User: What surface does this 64-residue minibinder cover on its target, a DUF1599 domain-containing protein from Prevotellaceae?

Target sequence: MCSIFSDFKETPIKKESEKSDADRFVDITDKMIDTYKRKNHDYGNAFSEMYDELGINYGYGKIREEVNRIKTLKDNEAQVANEPLEDALLDCANYCILTLMEYQKRKEHGAD

Starting binder: NNDDDDDELKLLVIAILYAIINIVPDDSEKNKEIVKDAKDLIKKAPDMSLDELIDGLSKIIDKL

Co-folded model of the target and the binder:
């Protein structure tokens, strides 16, 4: 009955109700994907078309807009509902990913 | 009281900082500074409050 599995004192198995950082990261990226799918259905081609016209600076502009929104929501804590701040962060993250996607597509096709 | 909610939002800010590092070309002194500042902020983030981290992000974005 002796097991080689005797090293329990330093690395306890995480309680079933607590999430690891990796699990939290997956949950956040799932929310980002959901937001992307909904907005892409309504607005998907618009980002790529504007990026084609204006380049990476269009992406930077959208990111800056969302960061300004995040700052405003943070500064108005008396009106804080967690949903508006989380929405702004998710939108900002998605614009970063959209910008990265457009940047990478152009590098892969060699169109400099 | 809602420490778990702040932790999730901090991870969002960290994800944004990683994305910024990848969309900023490493080809000018300004862009190198932006990337360096973003990497430094990611390293500090576990010890920062959400408010401090958002302030740091805002300063980086102002340089874009």
């Amino acid at each position: 009955m002796c097991s080689i599995f005797s090293d329990f004192k330093e690395t306890p198995i995480k309680k079933e109700s607590e999430k690891s950082d990796a699990d939290r990261f997956v949950d956040i990226t799932d929310k980002m994907i959901d937001t992307y799918k909904r907005k892409n259905h309504d607005y998907g081609n618009a980002f790529s078309e504007m990026y084609d016209e204006l380049g990476i600076n269009y992406g930077y502009g959208k990111i800056r807009e969302e960061v300004n929104r995040i700052k405003t929501l943070k500064d108005n804590e008396a009106q804080v509902a967690n949903e508006p701040l989380e929405d702004a962060l998710l939108d900002c993250a998605n614009y970063c990913i959209l910008t990265l996607m457009e940047y990478q597509k152009r590098k892969e096709h060699g169109a400099d | 009281n809602n420490d778990d909610d702040d932790d999730e939002l901090k991870l969002l800010v960290i994800a944004i900082l990683y994305a910024i590092i990848n969309i900023v070309p490493d080809d000018s002194e300004k862009n190198k500074e932006i990337v360096k500042d973003a990497k430094d902020l990611i390293k500090k983030a576990p010890d920062m409050s959400l408010d401090e981290l958002i302030d740091g992000l805002s300063k980086i974005i102002d340089k874009l």

Model: It covers a helical, largely hydrophobic surface bordered by charged residues. The binder's first helix lies along the target's I28, L89, A93, C96 and L100, while its third helix meets the target's R64, V67, I70, K71 and K74. Every structure and binding effect described here is computed, not measured.

User: Starting from that design, is L12F/V24L/I54L a gain or a loss for binding?

Model: A large predicted loss. In the starting binder, L12 rests against the target's L89 and L90, I54 meets its I70 and K74, and V24, in a loop, only grazes its Y60. The candidate has no reliable placement on the target. Phenylalanine may crowd the site, but these replacements cannot be judged separately.

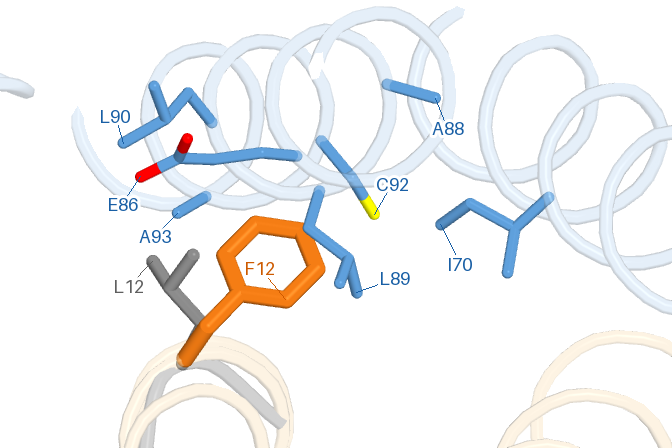
L12F, overlaid on the earlier design's pose near target L89 and L90, with the old side chain gray, the new one orange and target residues blue. Here and below, any dashes link polar atoms that lie close in one sampled model; the text counts only contacts that most of the models share.

User: Is I16L expected to keep, gain or lose binding?

Model: It is likely to lose a great deal. The binder's I16, on the first helix, fits against the target's L89, C92 and A93, and with leucine the binding arrangement becomes uncertain. Leucine is the same size but branches farther from the backbone, so shape probably matters here.

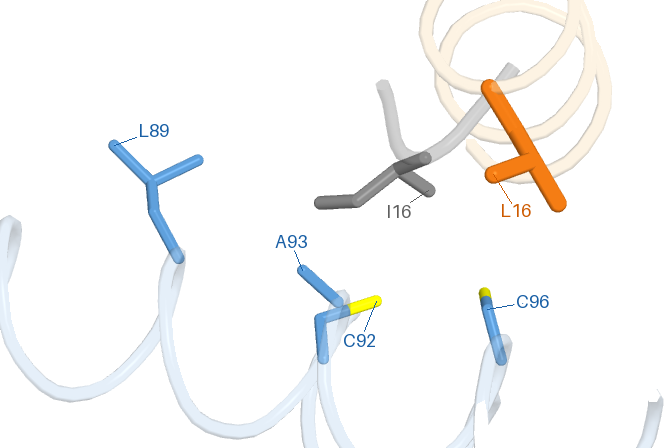
I16L beside target L89, C92, A93 and C96.

User: Should I23Q enhance or reduce affinity?

Model: It is expected to reduce it sharply. At the end of the binder's first helix, I23 lies against the target's Y60, T99 and L100, and its backbone hydrogen-bonds to Y60. No dependable complex emerges with glutamine, whose polar amide may be poorly suited to these mostly nonpolar surroundings.

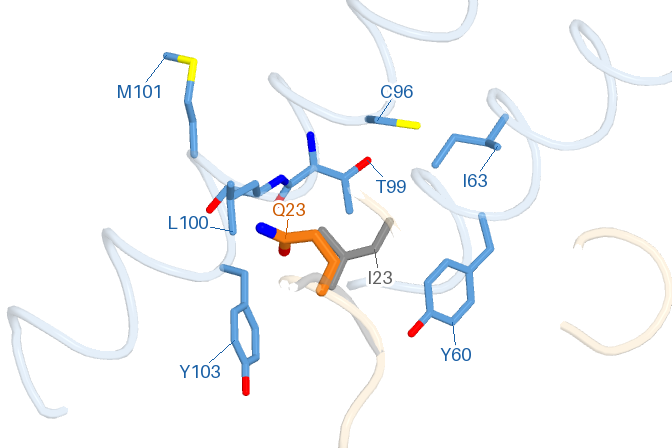
I23Q, superimposed on the earlier pose, near target Y60, T99 and L100.

User: Is binding lost with E8Q/D55E/L64G?

Model: Yes, predicted binding declines. The binder's E8 forms a salt bridge with the target's K31, though it also sits near the like-charged E86. Binder D55 pairs with target K74, and the terminal L64 leans on target Y60. The candidate's position is unresolved. Removing a charge or the leucine side chain could be costly, but neither is tested alone.

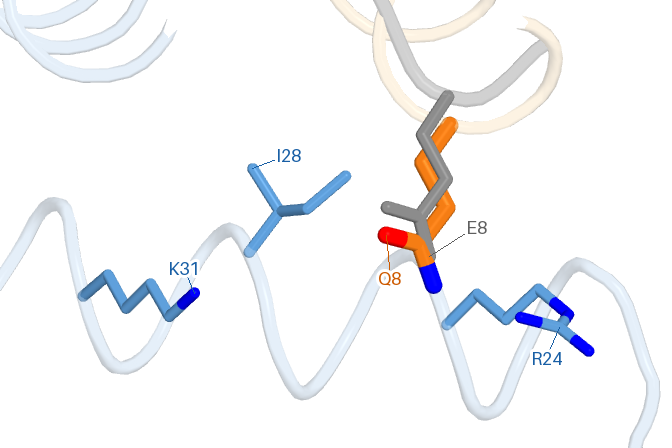
E8Q with target R24, I28 and K31.

User: Suppose someone swaps in I20H/I23R/L64I. Is that an upgrade?

Model: No, a major predicted downgrade. The binder's I20 only brushes the target's C96, while I23 and L64 both contact its Y60. No convincing fit is found for the candidate. A charged arginine at 23 could suffer much as glutamine seems to, although the accompanying replacements may contribute.

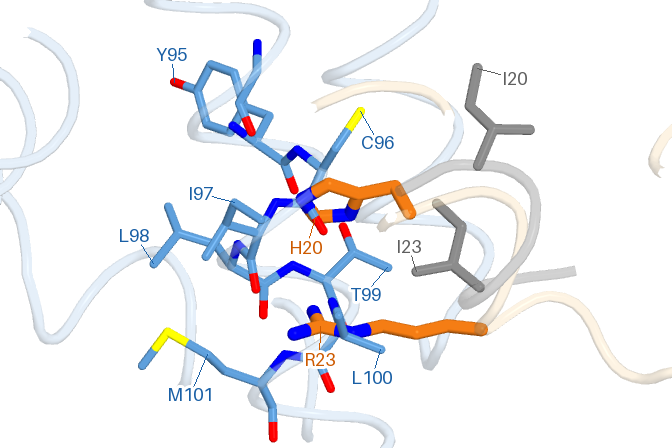
I23R and I20H, mapped onto the earlier pose, near target C96, T99 and L100.

User: What is the expected effect of L50Y?

Model: It is expected to diminish binding. L50, on the binder's third helix, scarcely reaches the target's L85, yet tyrosine leaves the docking in doubt. So faint a contact does not explain the loss.

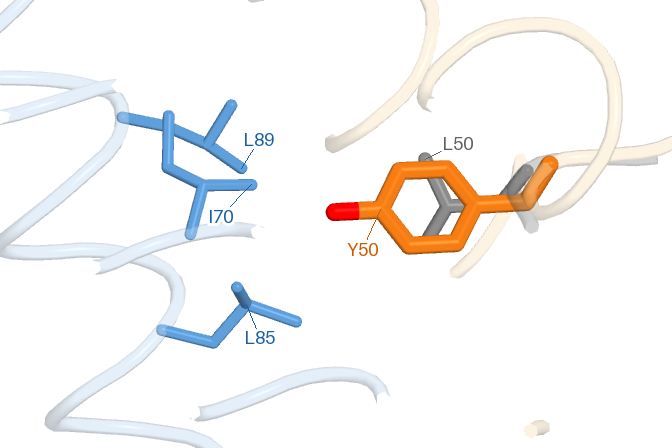
L50Y near target I70, L85 and L89.

User: Does D5E/N22D/L64S look like a gain or a loss?

Model: Seemingly a heavy loss, going by the prediction. The binder's D5 hardly meets the target's N82, while N22 rests on its L100 and L64 on its Y60. The candidate cannot be placed reliably. A charge beside L100, or a small polar residue beside Y60, might be unfavorable, but the effects are entangled.

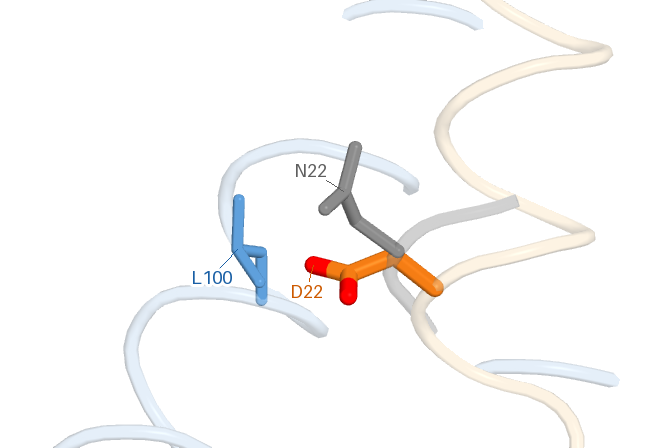
N22D next to target L100.

User: Will L9Y keep, gain or lose binding?

Model: It is likely to gain binding. Like the leucine it replaces on the first helix, Y9 lies against the target's L85, E86 and L89, and it adds a hydrogen bond to the backbone of N82. A ring with a polar tip plausibly suits this border of the hydrophobic patch. The gain comes even though binder D55 loses its salt bridge to target K74 and binder D51 nears the like-charged target D75. This becomes the best design so far.

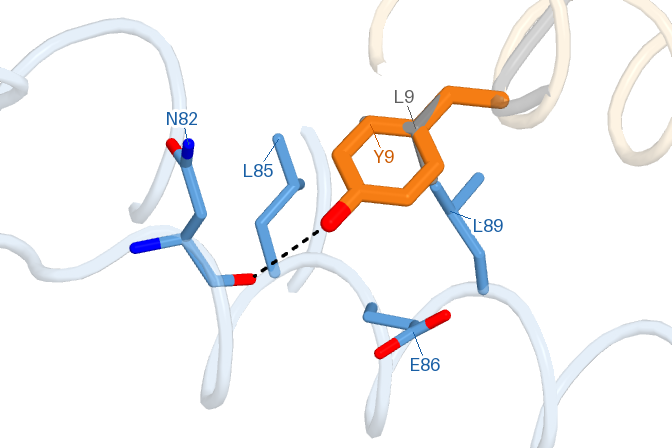
L9Y with target N82, L85, E86 and L89.

User: With Y9 in place, is D55Q/L57Y/I61Y affinity-enhancing or affinity-reducing?

Model: It is expected to be strongly reducing. On the binder's third helix, D55 now just skims the target's K71. L57 and I61 both touch target V67, and I61 also meets R64, with a backbone hydrogen bond. The candidate has no trustworthy pose. The tyrosines may be too bulky, though D55Q could also be responsible.

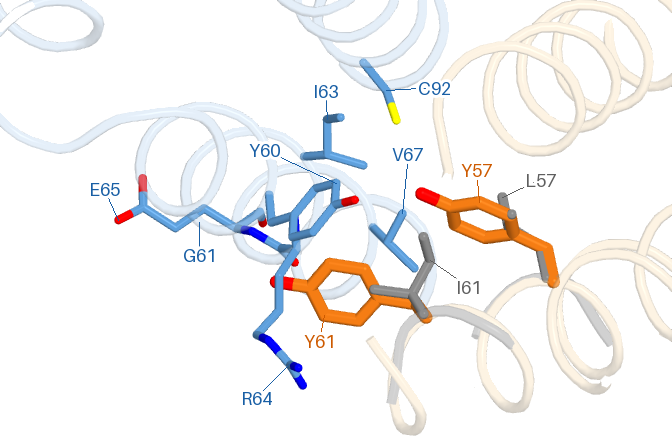
I61Y and L57Y, overlaid on the earlier pose, near target I63, R64 and V67.

User: Does D55V alone cost binding?

Model: Yes, predicted binding falls steeply, and the binder's placement becomes unclear. Its D55 has only that marginal contact with the target's K71, so direct contacts do not account for this. An acid may still be useful near the target's lysines, and valine is generally a poor helix former.

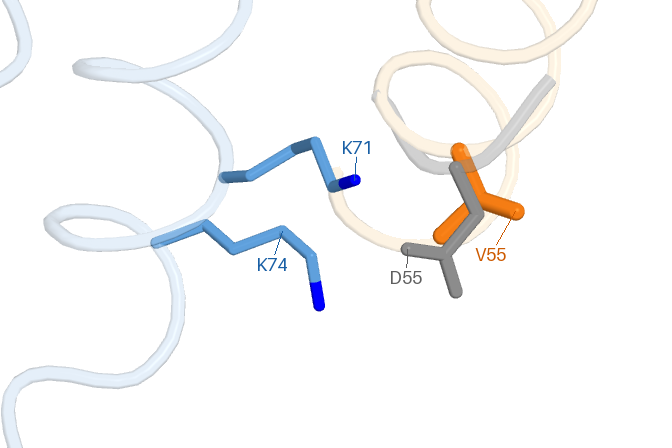
D55V near target K71 and K74.

User: Would swapping in I61V be an upgrade?

Model: Yes, a large predicted upgrade. V61 keeps isoleucine's packing against the target's R64 and V67 and adds I63, although the backbone hydrogen bond to R64 disappears. Binder I54 also reaches target K71. The shorter side chain may let the third helix settle more snugly. The best design so far now carries Y9 and V61.

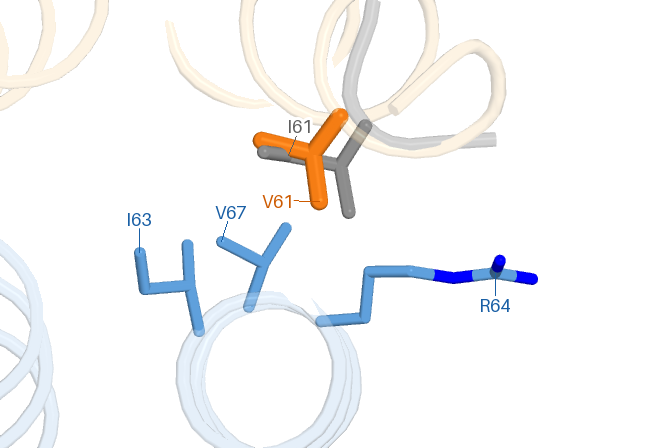
I61V against target I63, R64 and V67.

User: What effect should L12K have on that design?

Model: It is expected to weaken binding. The binder's L12 now contacts the target's I28, L89 and L90. Lysine keeps these and forms a salt bridge with E86, but also approaches the positive K31. Elsewhere, binder A15 meets target F25. The added contacts apparently cannot offset placing a charge at this hydrophobic site, so L12 stays.

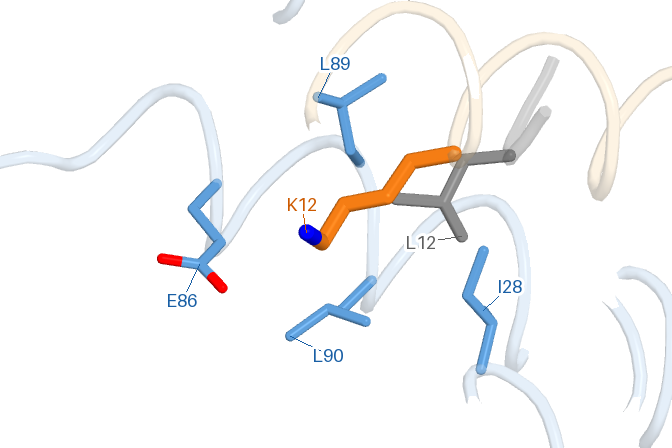
L12K among target I28, E86, L89 and L90.

User: Is I23L a gain or a loss?

Model: Seemingly neither; the prediction is a wash. L23 preserves the backbone hydrogen bond to the target's Y60 and the packing on T99 and L100. It gives up packing against Y60, while binder L64 picks up target R64. Together with the glutamine result, this suggests that nonpolar character matters more here than branching. I23 is retained.

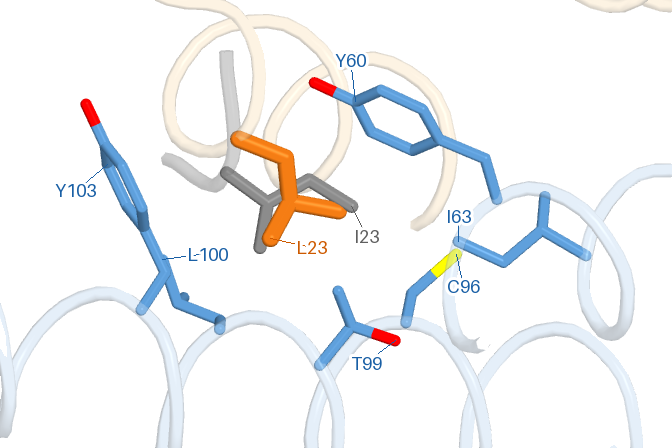
I23L with target Y60, T99 and L100.

User: Is L12F/I16V/I20F likely to keep, gain or lose binding?

Model: It is likely to lose substantially. All three positions are on the binder's first helix: L12 by the target's I28, L89 and L90, I16 by its L89, C92 and A93, and I20 at the fringe of C96. No credible arrangement results. Both candidates containing L12F fare badly, but neither isolates it, and shrinking I16 or enlarging I20 could matter too.

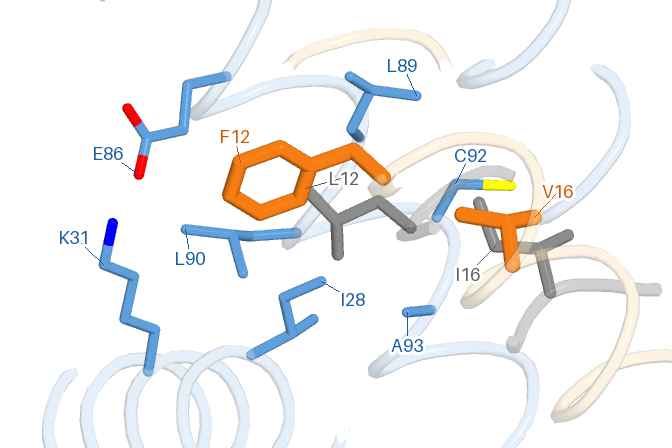
L12F and I16V near target I28, L89, L90, C92 and A93.

User: With Y9 and V61 present, does I16L enhance or reduce affinity?

Model: It is expected to reduce it greatly, as before. Isoleucine sits against the target's L89, C92 and A93, whereas leucine again yields no well-defined complex. The same result in a different background strengthens the inference that this spot is selective about shape.

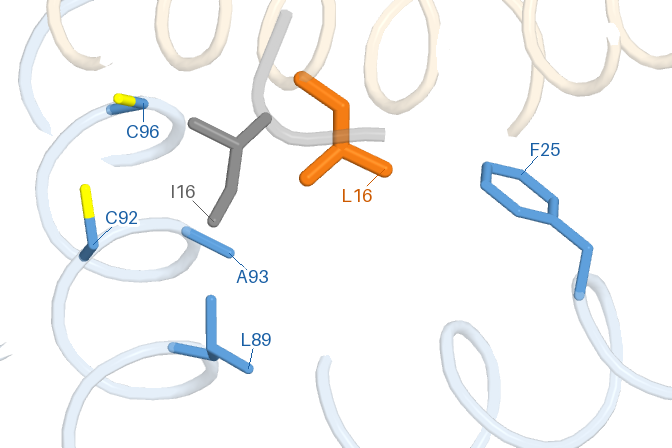
I16L near target F25, L89, C92 and A93.

User: Is binding lost with A15I?

Model: No, it is predicted to improve. A15, on the binder's first helix, makes only glancing contact with the target's F25. Isoleucine reaches both F25 and I28, probably filling hydrophobic space that alanine leaves open. Binder Y9 also packs against target N82 and regains its hydrogen bond to that backbone, which had lapsed. I15 joins Y9 and V61 in the best design so far.

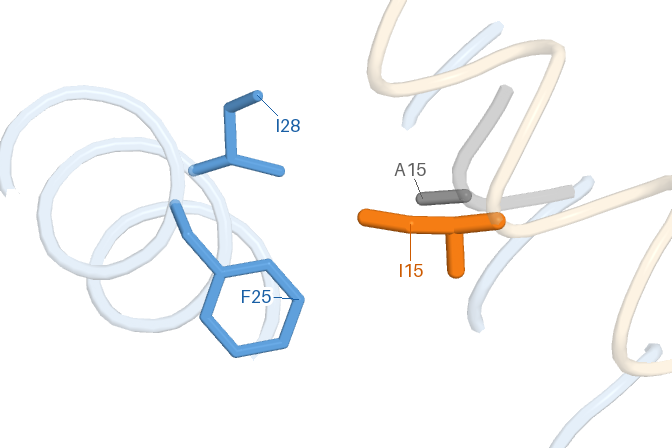
A15I against target F25 and I28.

User: Suppose D7K/L11M/A19I goes in next. Is that an upgrade?

Model: Yes, a predicted upgrade, and all three are kept. Along the binder's first helix, M11 retains leucine's contacts with the target's R24 and I28 and extends to D21 and F25. I19 reaches beyond alanine's contact with target C96 to I97 and L100. K7 lies against target R24, which aspartate barely approached, despite their like charges. Binder I15 also gains target M32. Broader packing is a plausible cause, but no single replacement can take the credit.

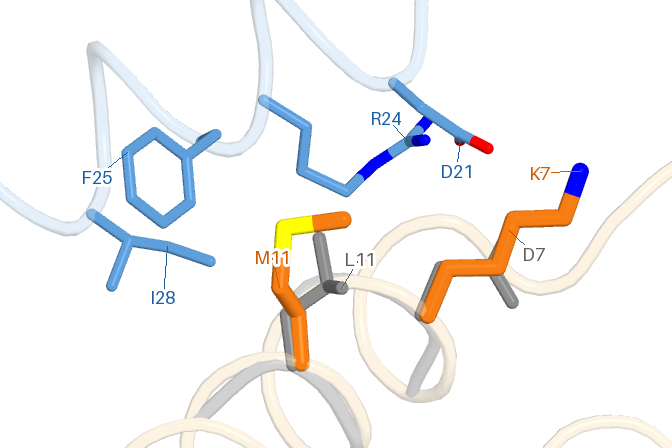
L11M and D7K with target D21, R24, F25 and I28.

User: Which design is best overall?

Model: That last candidate, which carries D7K/L9Y/L11M/A15I/A19I/I61V and is predicted to bind far better than the start, with a confidently modelled interface.

Its sequence: NNDDDDKEYKMLVIIILYIIINIVPDDSEKNKEIVKDAKDLIKKAPDMSLDELIDGLSKIVDKL

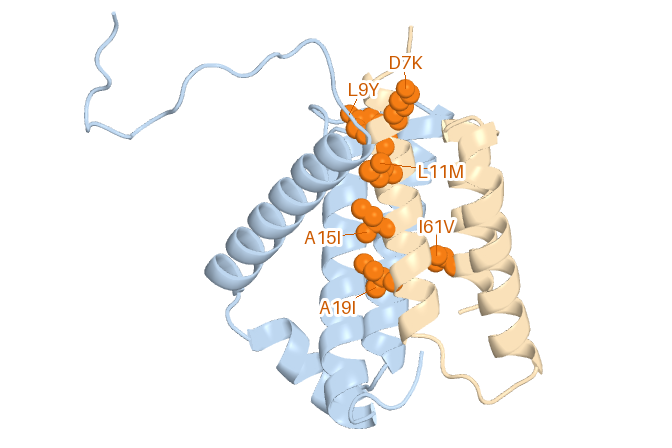
The final complex, with the target pale blue, the binder pale orange and side chains that differ from the start as orange spheres.

User: What does this target want from a binder?

Model: The predictions favor a continuous nonpolar stripe along the first helix. That means leucine at 12 against the target's I28, M32, L89 and L90, isoleucine at 15 against F25 and M32, and isoleucine at 16 against C92 and A93. Position 23 takes isoleucine or leucine beside target T99 and L100, with its backbone bonded to Y60. M11 and I19 extend the stripe, though they are supported only jointly with K7.

At the edge, tyrosine is favored at 9, over target L85, E86 and L89; its hydrogen bond to N82 comes and goes and is absent from the final model. Binder D4 and E8 pair with target R24 and K31. On the third helix, a compact valine is favored at 61, against target I63, R64 and V67, with binder I54 and L57 continuing the hydrophobic contact.

The predictions argue against lysine at 12, leucine at 16, glutamine at 23, tyrosine at 50 and valine at 55. Aromatic residues at 12, 20, 57 and 61 also warrant caution, though they appear only in combinations.